A minibinder against phosphoribosylanthranilate isomerase

The starting design is a 94-residue minibinder that lays its first two helices against phosphoribosylanthranilate isomerase from Spirosomataceae, covering a helical patch and its neighbouring loops. All structures here are models, and every effect on binding comes from computation rather than experiment.

Target sequence: MLKKEVLVNGISNLSDARYCAGMFVDYLCFELNADHPDFIPVEKMVEIKNWVSGPKIGGRISNWPEELTNEQWQDLGLDFIIIDDISLINASRARVGELFFEVKESSDTQDLDNFEHILISDDSLVGQINHASLFVGGNIGLDNLEEKVENEAIKGLALKGNHEDKPGESKYEDLMDVLEALEEED

Starting design: MRELTEKERAVVKNFIRQGEAALRGKASPEELAHLAINMYTAAKRVVGALSEEERRLFEIILEGIERKDYDAVYEEVSKLISELIKLLKKRLAQ

Predicted starting complex, target first:
Amino acid sequence: MLKKEVLVNGISNLSDARYCAGMFVDYLCFELNADHPDFIPVEKMVEIKNWVSGPKIGGRISNWPEELTNEQWQDLGLDFIIIDDISLINASRARVGELFFEVKESSDTQDLDNFEHILISDDSLVGQINHASLFVGGNIGLDNLEEKVENEAIKGLALKGNHEDKPGESKYEDLMDVLEALEEED
Amino acid sequence: MRELTEKERAVVKNFIRQGEAALRGKASPEELAHLAINMYTAAKRVVGALSEEERRLFEIILEGIERKDYDAVYEEVSKLISELIKLLKKRLAQ
Repeated sequence: MLKKEVLVNGISNLSDARYCAGMFVDYLCFELNADHPDFIPVEKMVEIKNWVSGPKIGGRISNWPEELTNEQWQDLGLDFIIIDDISLINASRARVGELFFEVKESSDTQDLDNFEHILISDDSLVGQINHASLFVGGNIGLDNLEEKVENEAIKGLALKGNHEDKPGESKYEDLMDVLEALEEED
Repeated sequence: MRELTEKERAVVKNFIRQGEAALRGKASPEELAHLAINMYTAAKRVVGALSEEERRLFEIILEGIERKDYDAVYEEVSKLISELIKLLKKRLAQ
């Protein structure tokens, strides 16, 4: 198993999702905001989700798309949503059971106990966040991984999925290197 | 041997299902090669020490993926998937 809980953002293809499942990643997250470069349409997310078991499946939402009803979102069976705007709590709670709140700046450090998980991408915020389930992303690589694994204030790591540099091409090397370094020894 | 968690059981069952479907066979050689690697990854974690032959097949398949020569490793892919299905089924029974 992995030394820390792992969330992988920006899943874009079935092979990467399967790889993450086989590495026992805890959370697979799709980018559902249409303006984001890693955006995946809901239909493609459903196609991938139907072939993957094990990880919890969720999405990043900064503005809920209007084309689906609450019932249709609930029927998709997403396990979690990552939001960055507290005004989205009620809509998100109507649709999923777990929320990640992404804190982007030190000014966003309000009462965070309303969320199951907190996500940050700026390491300088670790000391300012007091939460039982803190996930840290951003610039994670082999050169800083050990420090984050040893930090008991960090519950999990948020890694980025492989980008397709060319259509249909999957890259294993960056995500694989980090996940292999996170493996517990026997 | 420790018991598998419910998460581990779900992953293993899903890979067995996908491996069996792929061997019945409408998957492309490229899709099969990636599935073999993904199944090996899961098996290594839940079965533990895999055989020298399985490790050899894995390395050959990885090299084939890097060269994008999926037809050249098709036999190794099929053999590895078959062996991993057996190992994963045995692990579930424990």

At one end of the interface, the binder's Lys7, Glu8, Val11, Arg45 and Val46 gather around the target's Phe24. At the other, the binder's Phe15, Gln18, Leu35 and Asn38 meet the target's Arg18. Each variant is built on and compared with the best design so far, called the reference.

The first variant has glutamine in place of Glu31, a helix 2 residue that only grazes the target's Arg18. Predicted binding is weaker, and the binder cannot be placed reliably. The negative charge may help attract Arg18 even without close contact.

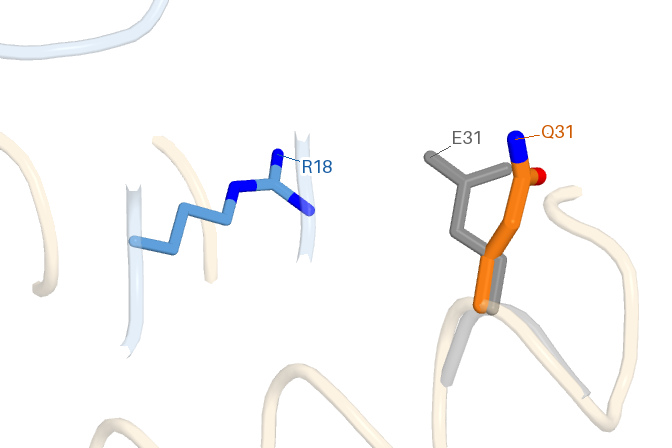
Glutamine (orange) in place of Glu31 (gray), overlaid on the reference pose, with the target's Arg18 in blue. These views use one predicted model apiece and draw its polar contacts as dashes; a bond that most other predictions lack is treated as absent in the text.

The next variant combines tyrosine in place of Glu31 with glycine in place of Phe15, which reaches from helix 1 to the target's Arg18 and Gly22. The pair is predicted to be severely damaging, and no dependable pose emerges. Glycine removes a large packing surface and tends to destabilize helices, while tyrosine removes a charge, so either could contribute.

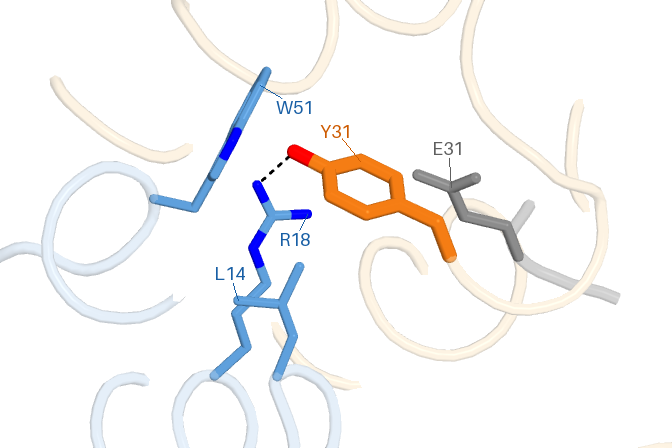
Tyrosine in place of Glu31, with the target's Leu14, Arg18 and Trp51.

Asn38, on binder helix 2, hydrogen-bonds to the backbone of the target's Ser15 and rests against Arg18 and Tyr19. Aspartate in its place is predicted to impair binding, and leaves the pose uncertain. The shapes are nearly identical, but aspartate cannot donate a hydrogen bond to a backbone carbonyl, which may be what this site needs.

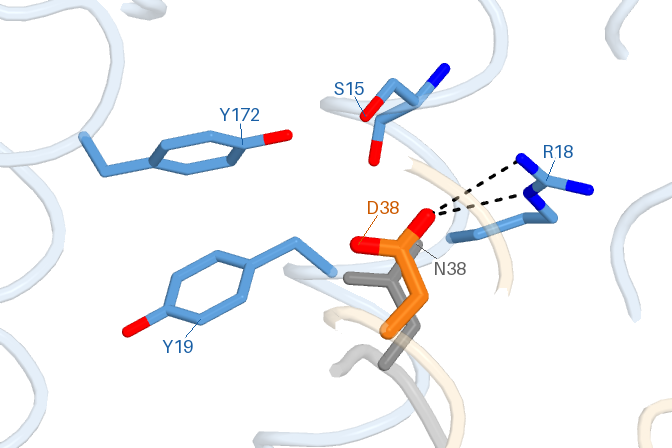
Aspartate in place of Asn38, with the target's Ser15, Arg18, Tyr19 and Tyr172.

One turn along, valine goes in place of Thr41, which lies against the target's Tyr19 and Met23. Predicted affinity increases, and this variant becomes the reference. Valine keeps the same partners, although the binder's Arg45 loses its packing against the target's Glu183. Exchanging a hydroxyl for a methyl probably suits this largely nonpolar patch.

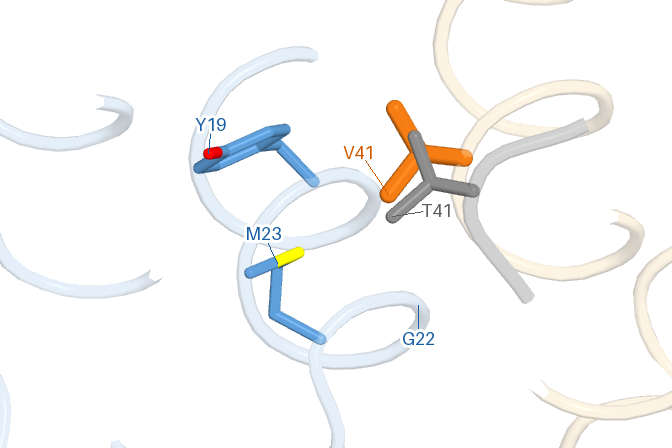
Valine in place of Thr41, with the target's Tyr19, Gly22 and Met23.

With Val41 carried forward, valine is tried in place of Asn38, the hydrogen-bond partner of the target's Ser15. Predicted binding is much weaker, with no trustworthy pose. Like aspartate, valine lacks a side-chain donor, and its branching near the backbone may also fit poorly here.

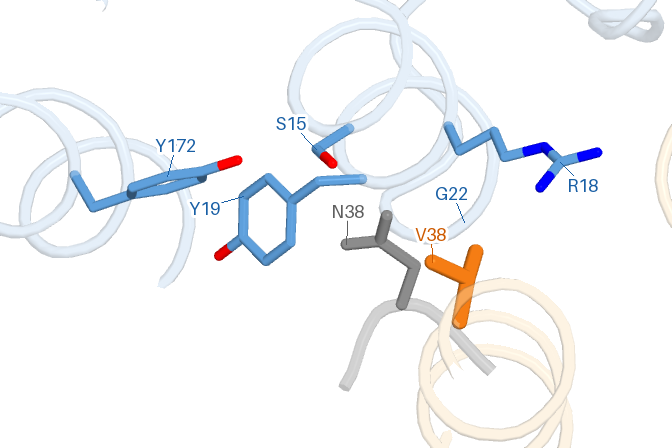
Valine in place of Asn38, with target residues including Ser15, Arg18 and Tyr19.

Phenylalanine in place of Asn38 brings a ring to the same site beside the target's Ser15, Arg18 and Tyr19. It is predicted to weaken binding. The ring touches all of these residues, but the hydrogen bond disappears and nearby contacts shift, with the binder's His34 no longer packed against Ser15. Taken together, the variants at position 38 suggest that packing cannot replace the amide's hydrogen bond.

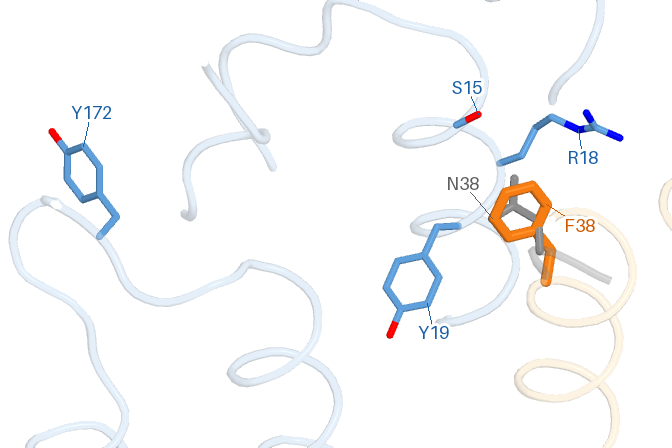
Phenylalanine in place of Asn38, with the target's Ser15, Arg18, Tyr19 and Tyr172.

Another variant has isoleucine in place of Arg45 and phenylalanine in place of Glu66. Arg45, on helix 2, lies across the target's Met23 and Phe24 and forms a salt bridge with Glu183, while Glu66, on helix 3, sits near the target's like-charged Glu173. Predicted affinity decreases. Ile45 touches Met23, Phe24 and Glu183, and Phe66 finds no consistent partner. Losing the salt bridge may outweigh any relief of repulsion, though the effects cannot be separated.

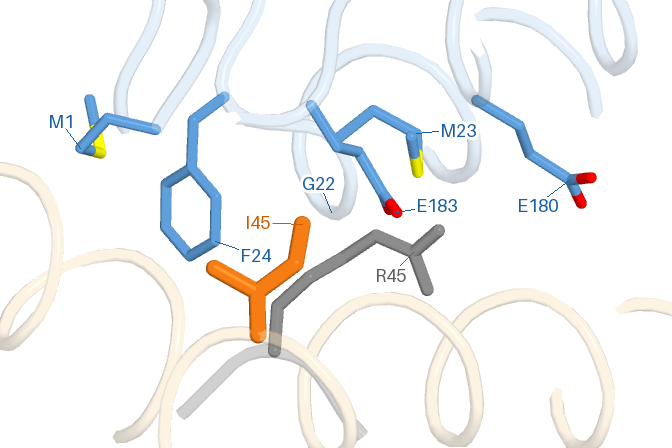
Isoleucine in place of Arg45, with target residues including Met23, Phe24 and Glu183.

Val46, on binder helix 2, leans on the target's Phe24. Glutamate in its place is predicted to be damaging. The binder adopts a different pose, in which Glu46 merely brushes the target's Arg18. A likely cause is the cost of stripping water from a carboxylate beside a nonpolar ring.

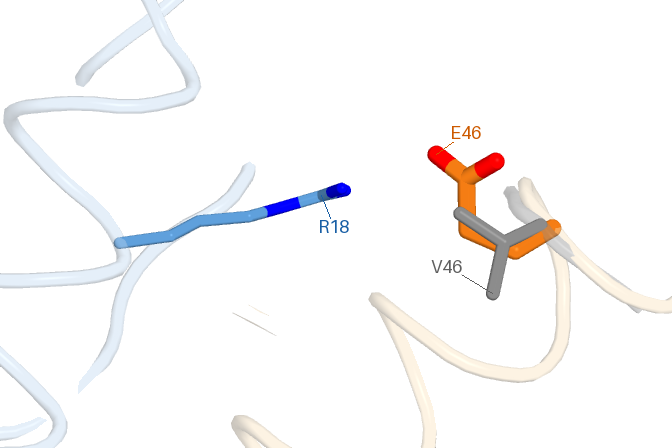
Glutamate in place of Val46, with the reference binder overlaid on the variant's pose and the target's Arg18 shown.

On helix 1, alanine goes in place of Glu8, which touches the target's Phe24 in the current reference. The substitution is predicted to weaken binding greatly. Ala8 still touches Phe24, so the contacts do not explain the loss.

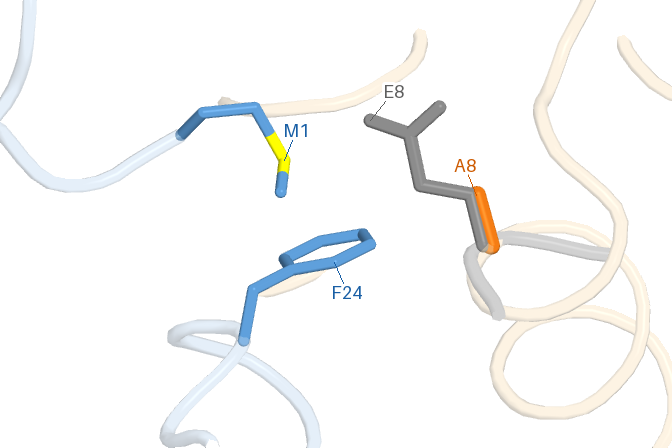
Alanine in place of Glu8, with the target's Met1 and Phe24.

Next come asparagine in place of Thr5, in a loop, and leucine in place of Ala21, on helix 1. Neither original residue makes lasting contact with the target. Predicted binding is much stronger, and both substitutions enter the reference. Leu21 reaches the target's Trp51, Asn5 still has no regular partner, and the binder's Asn38 loses contact with the target's Tyr19. Leucine covering the indole ring is a plausible explanation, but neither substitution is tested alone.

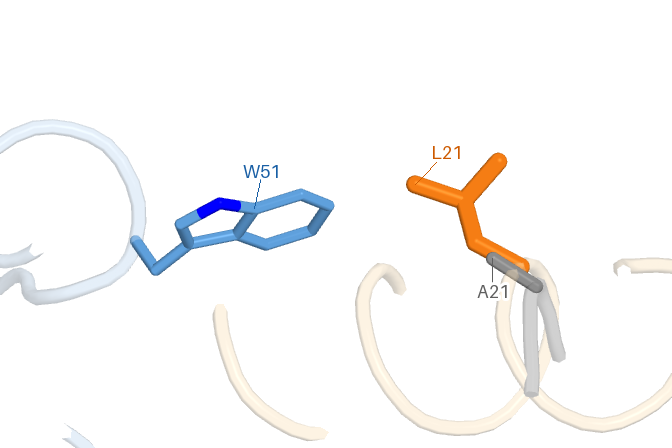
Leucine in place of Ala21, with the target's Trp51.

Gln18, on binder helix 1, hydrogen-bonds to the target's Arg18 and to the backbone of Trp51, and also rests against that tryptophan. Asparagine in its place is predicted to be advantageous and is carried forward. Asn18 gives up the backbone bond but keeps the other interactions. Elsewhere, the binder's Asn14, Phe15 and Asn38 gain packing against the target's Val52, Gly22 and Tyr19, respectively, while its Lys7 loses a hydrogen bond to the target's Val25 backbone. The shorter side chain may let both helices settle more snugly.

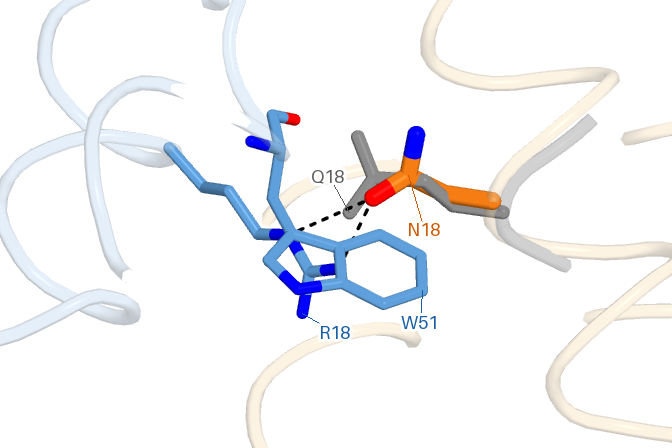
Asparagine in place of Gln18, with the target's Arg18 and Trp51.

Aspartate in place of Glu8 is then paired with leucine in place of Arg45. In this reference, Glu8 touches the target's Met1 and Phe24, and Arg45 retains its packing and its salt bridge to the target's Glu183. Predicted affinity decreases sharply. Asp8 no longer reaches Met1, and Leu45 meets Met23, Phe24 and Glu183 without pairing charges. The binder's Lys7 and Val11 also lose packing against the target's Phe24 and Ala21, respectively. Shorter reach and the missing salt bridge could both matter.

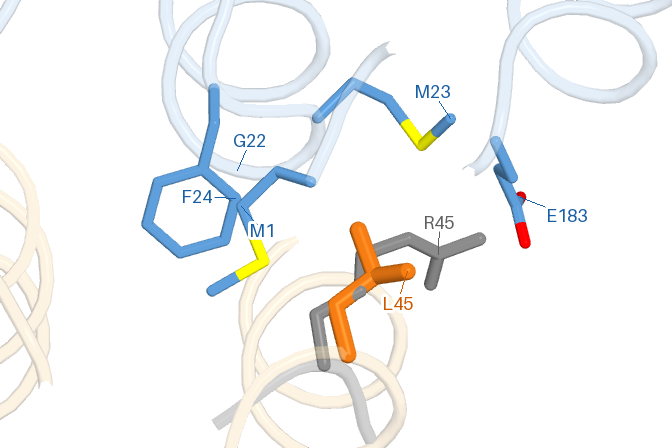
Leucine in place of Arg45, with target residues including Met23, Phe24 and Glu183.

Leu35, on binder helix 2, sits against the target's Arg18. Arginine in its place is predicted to impair binding severely, and the model settles on no convincing pose. The substitution probably trades useful nonpolar contact for repulsion between positive charges.

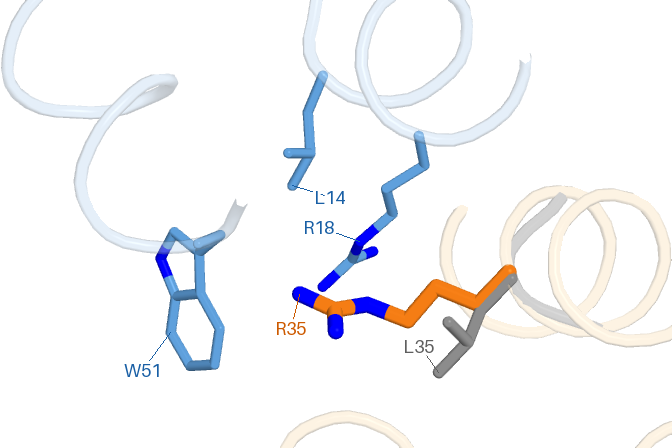
Arginine in place of Leu35, overlaid on the reference pose, with the target's Leu14, Arg18 and Trp51.

Glutamine goes in place of Glu8, beside the target's Met1 and Phe24. It is predicted to be tolerated, with binding about unchanged, and the reference keeps glutamate. Gln8 preserves both contacts. Set beside the alanine and aspartate variants, this suggests that length matters more than charge here.

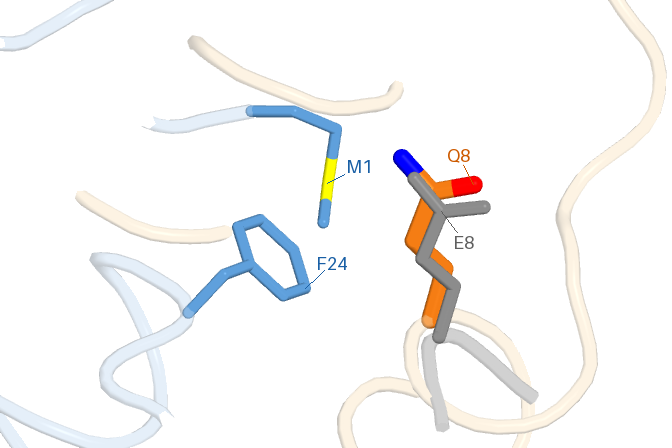
Glutamine in place of Glu8, with the target's Met1 and Phe24.

Tyrosine is tried in place of Arg45, which spans the target's Met23 and Phe24 and pairs with Glu183. Predicted binding is weaker. Tyr45 touches all of these and the target's Met1, but forms no salt bridge. The binder's Lys7 regains its bond to the target's Val25, whereas its Asn38 loses the bond to Ser15 and its Val11 parts from Ala21. As with isoleucine and leucine, packing appears unable to make up for the charge.

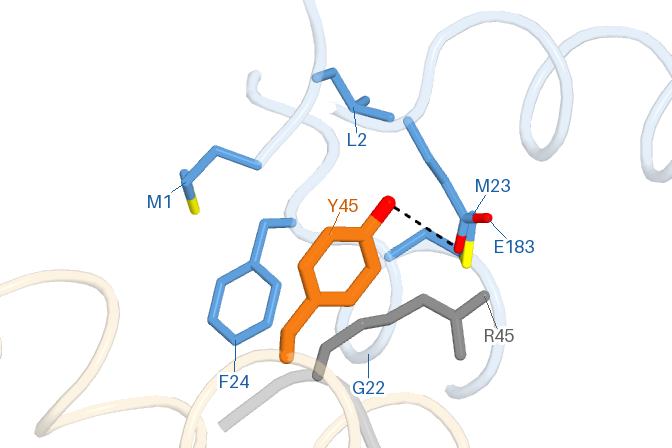
Tyrosine in place of Arg45, with target residues including Met1, Met23, Phe24 and Glu183.

The best design overall has asparagine in place of Thr5 and of Gln18, leucine in place of Ala21, and valine in place of Thr41. Its predicted binding is much stronger than the starting design's, and its interface is modelled with confidence.

Final design: MRELNEKERAVVKNFIRNGELALRGKASPEELAHLAINMYVAAKRVVGALSEEERRLFEIILEGIERKDYDAVYEEVSKLISELIKLLKKRLAQ

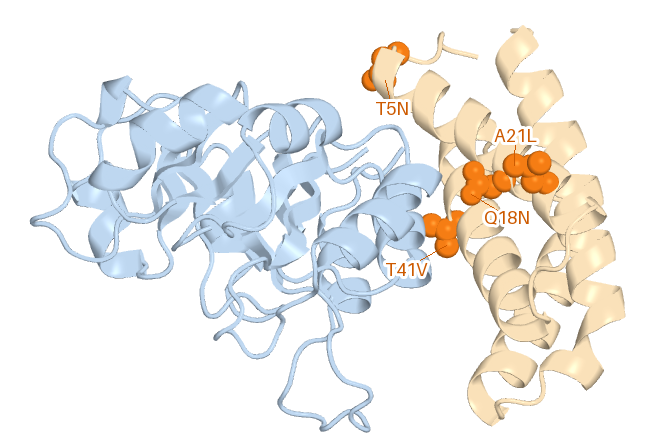
The final complex, with the target pale blue, the binder pale orange and the substituted side chains as orange spheres.

Against this target, the predictions favor nonpolar cover for the aromatic residues: binder Val11 and Val46 on the target's Phe24, Val41 on Tyr19 and nearby Met23, and probably Leu21 on Trp51. Binder position 8 appears to need a long side chain, either glutamate or glutamine. Around the target's Arg18, the favored binder keeps Phe15 and Leu35 for packing, a short amide at position 18 and an acid at 31. Its polar anchors are Asn38 to the target's Ser15 backbone and Arg45 to Glu183, along with Lys7 to Asp26 and Asn14 to the Trp51 backbone, although Lys7 and Asn14 are never varied. The predictions disfavor a positive charge at binder position 35, a negative one at 46, a short residue at 8, and any trade of the hydrogen bond at 38 or the salt bridge at 45 for packing alone.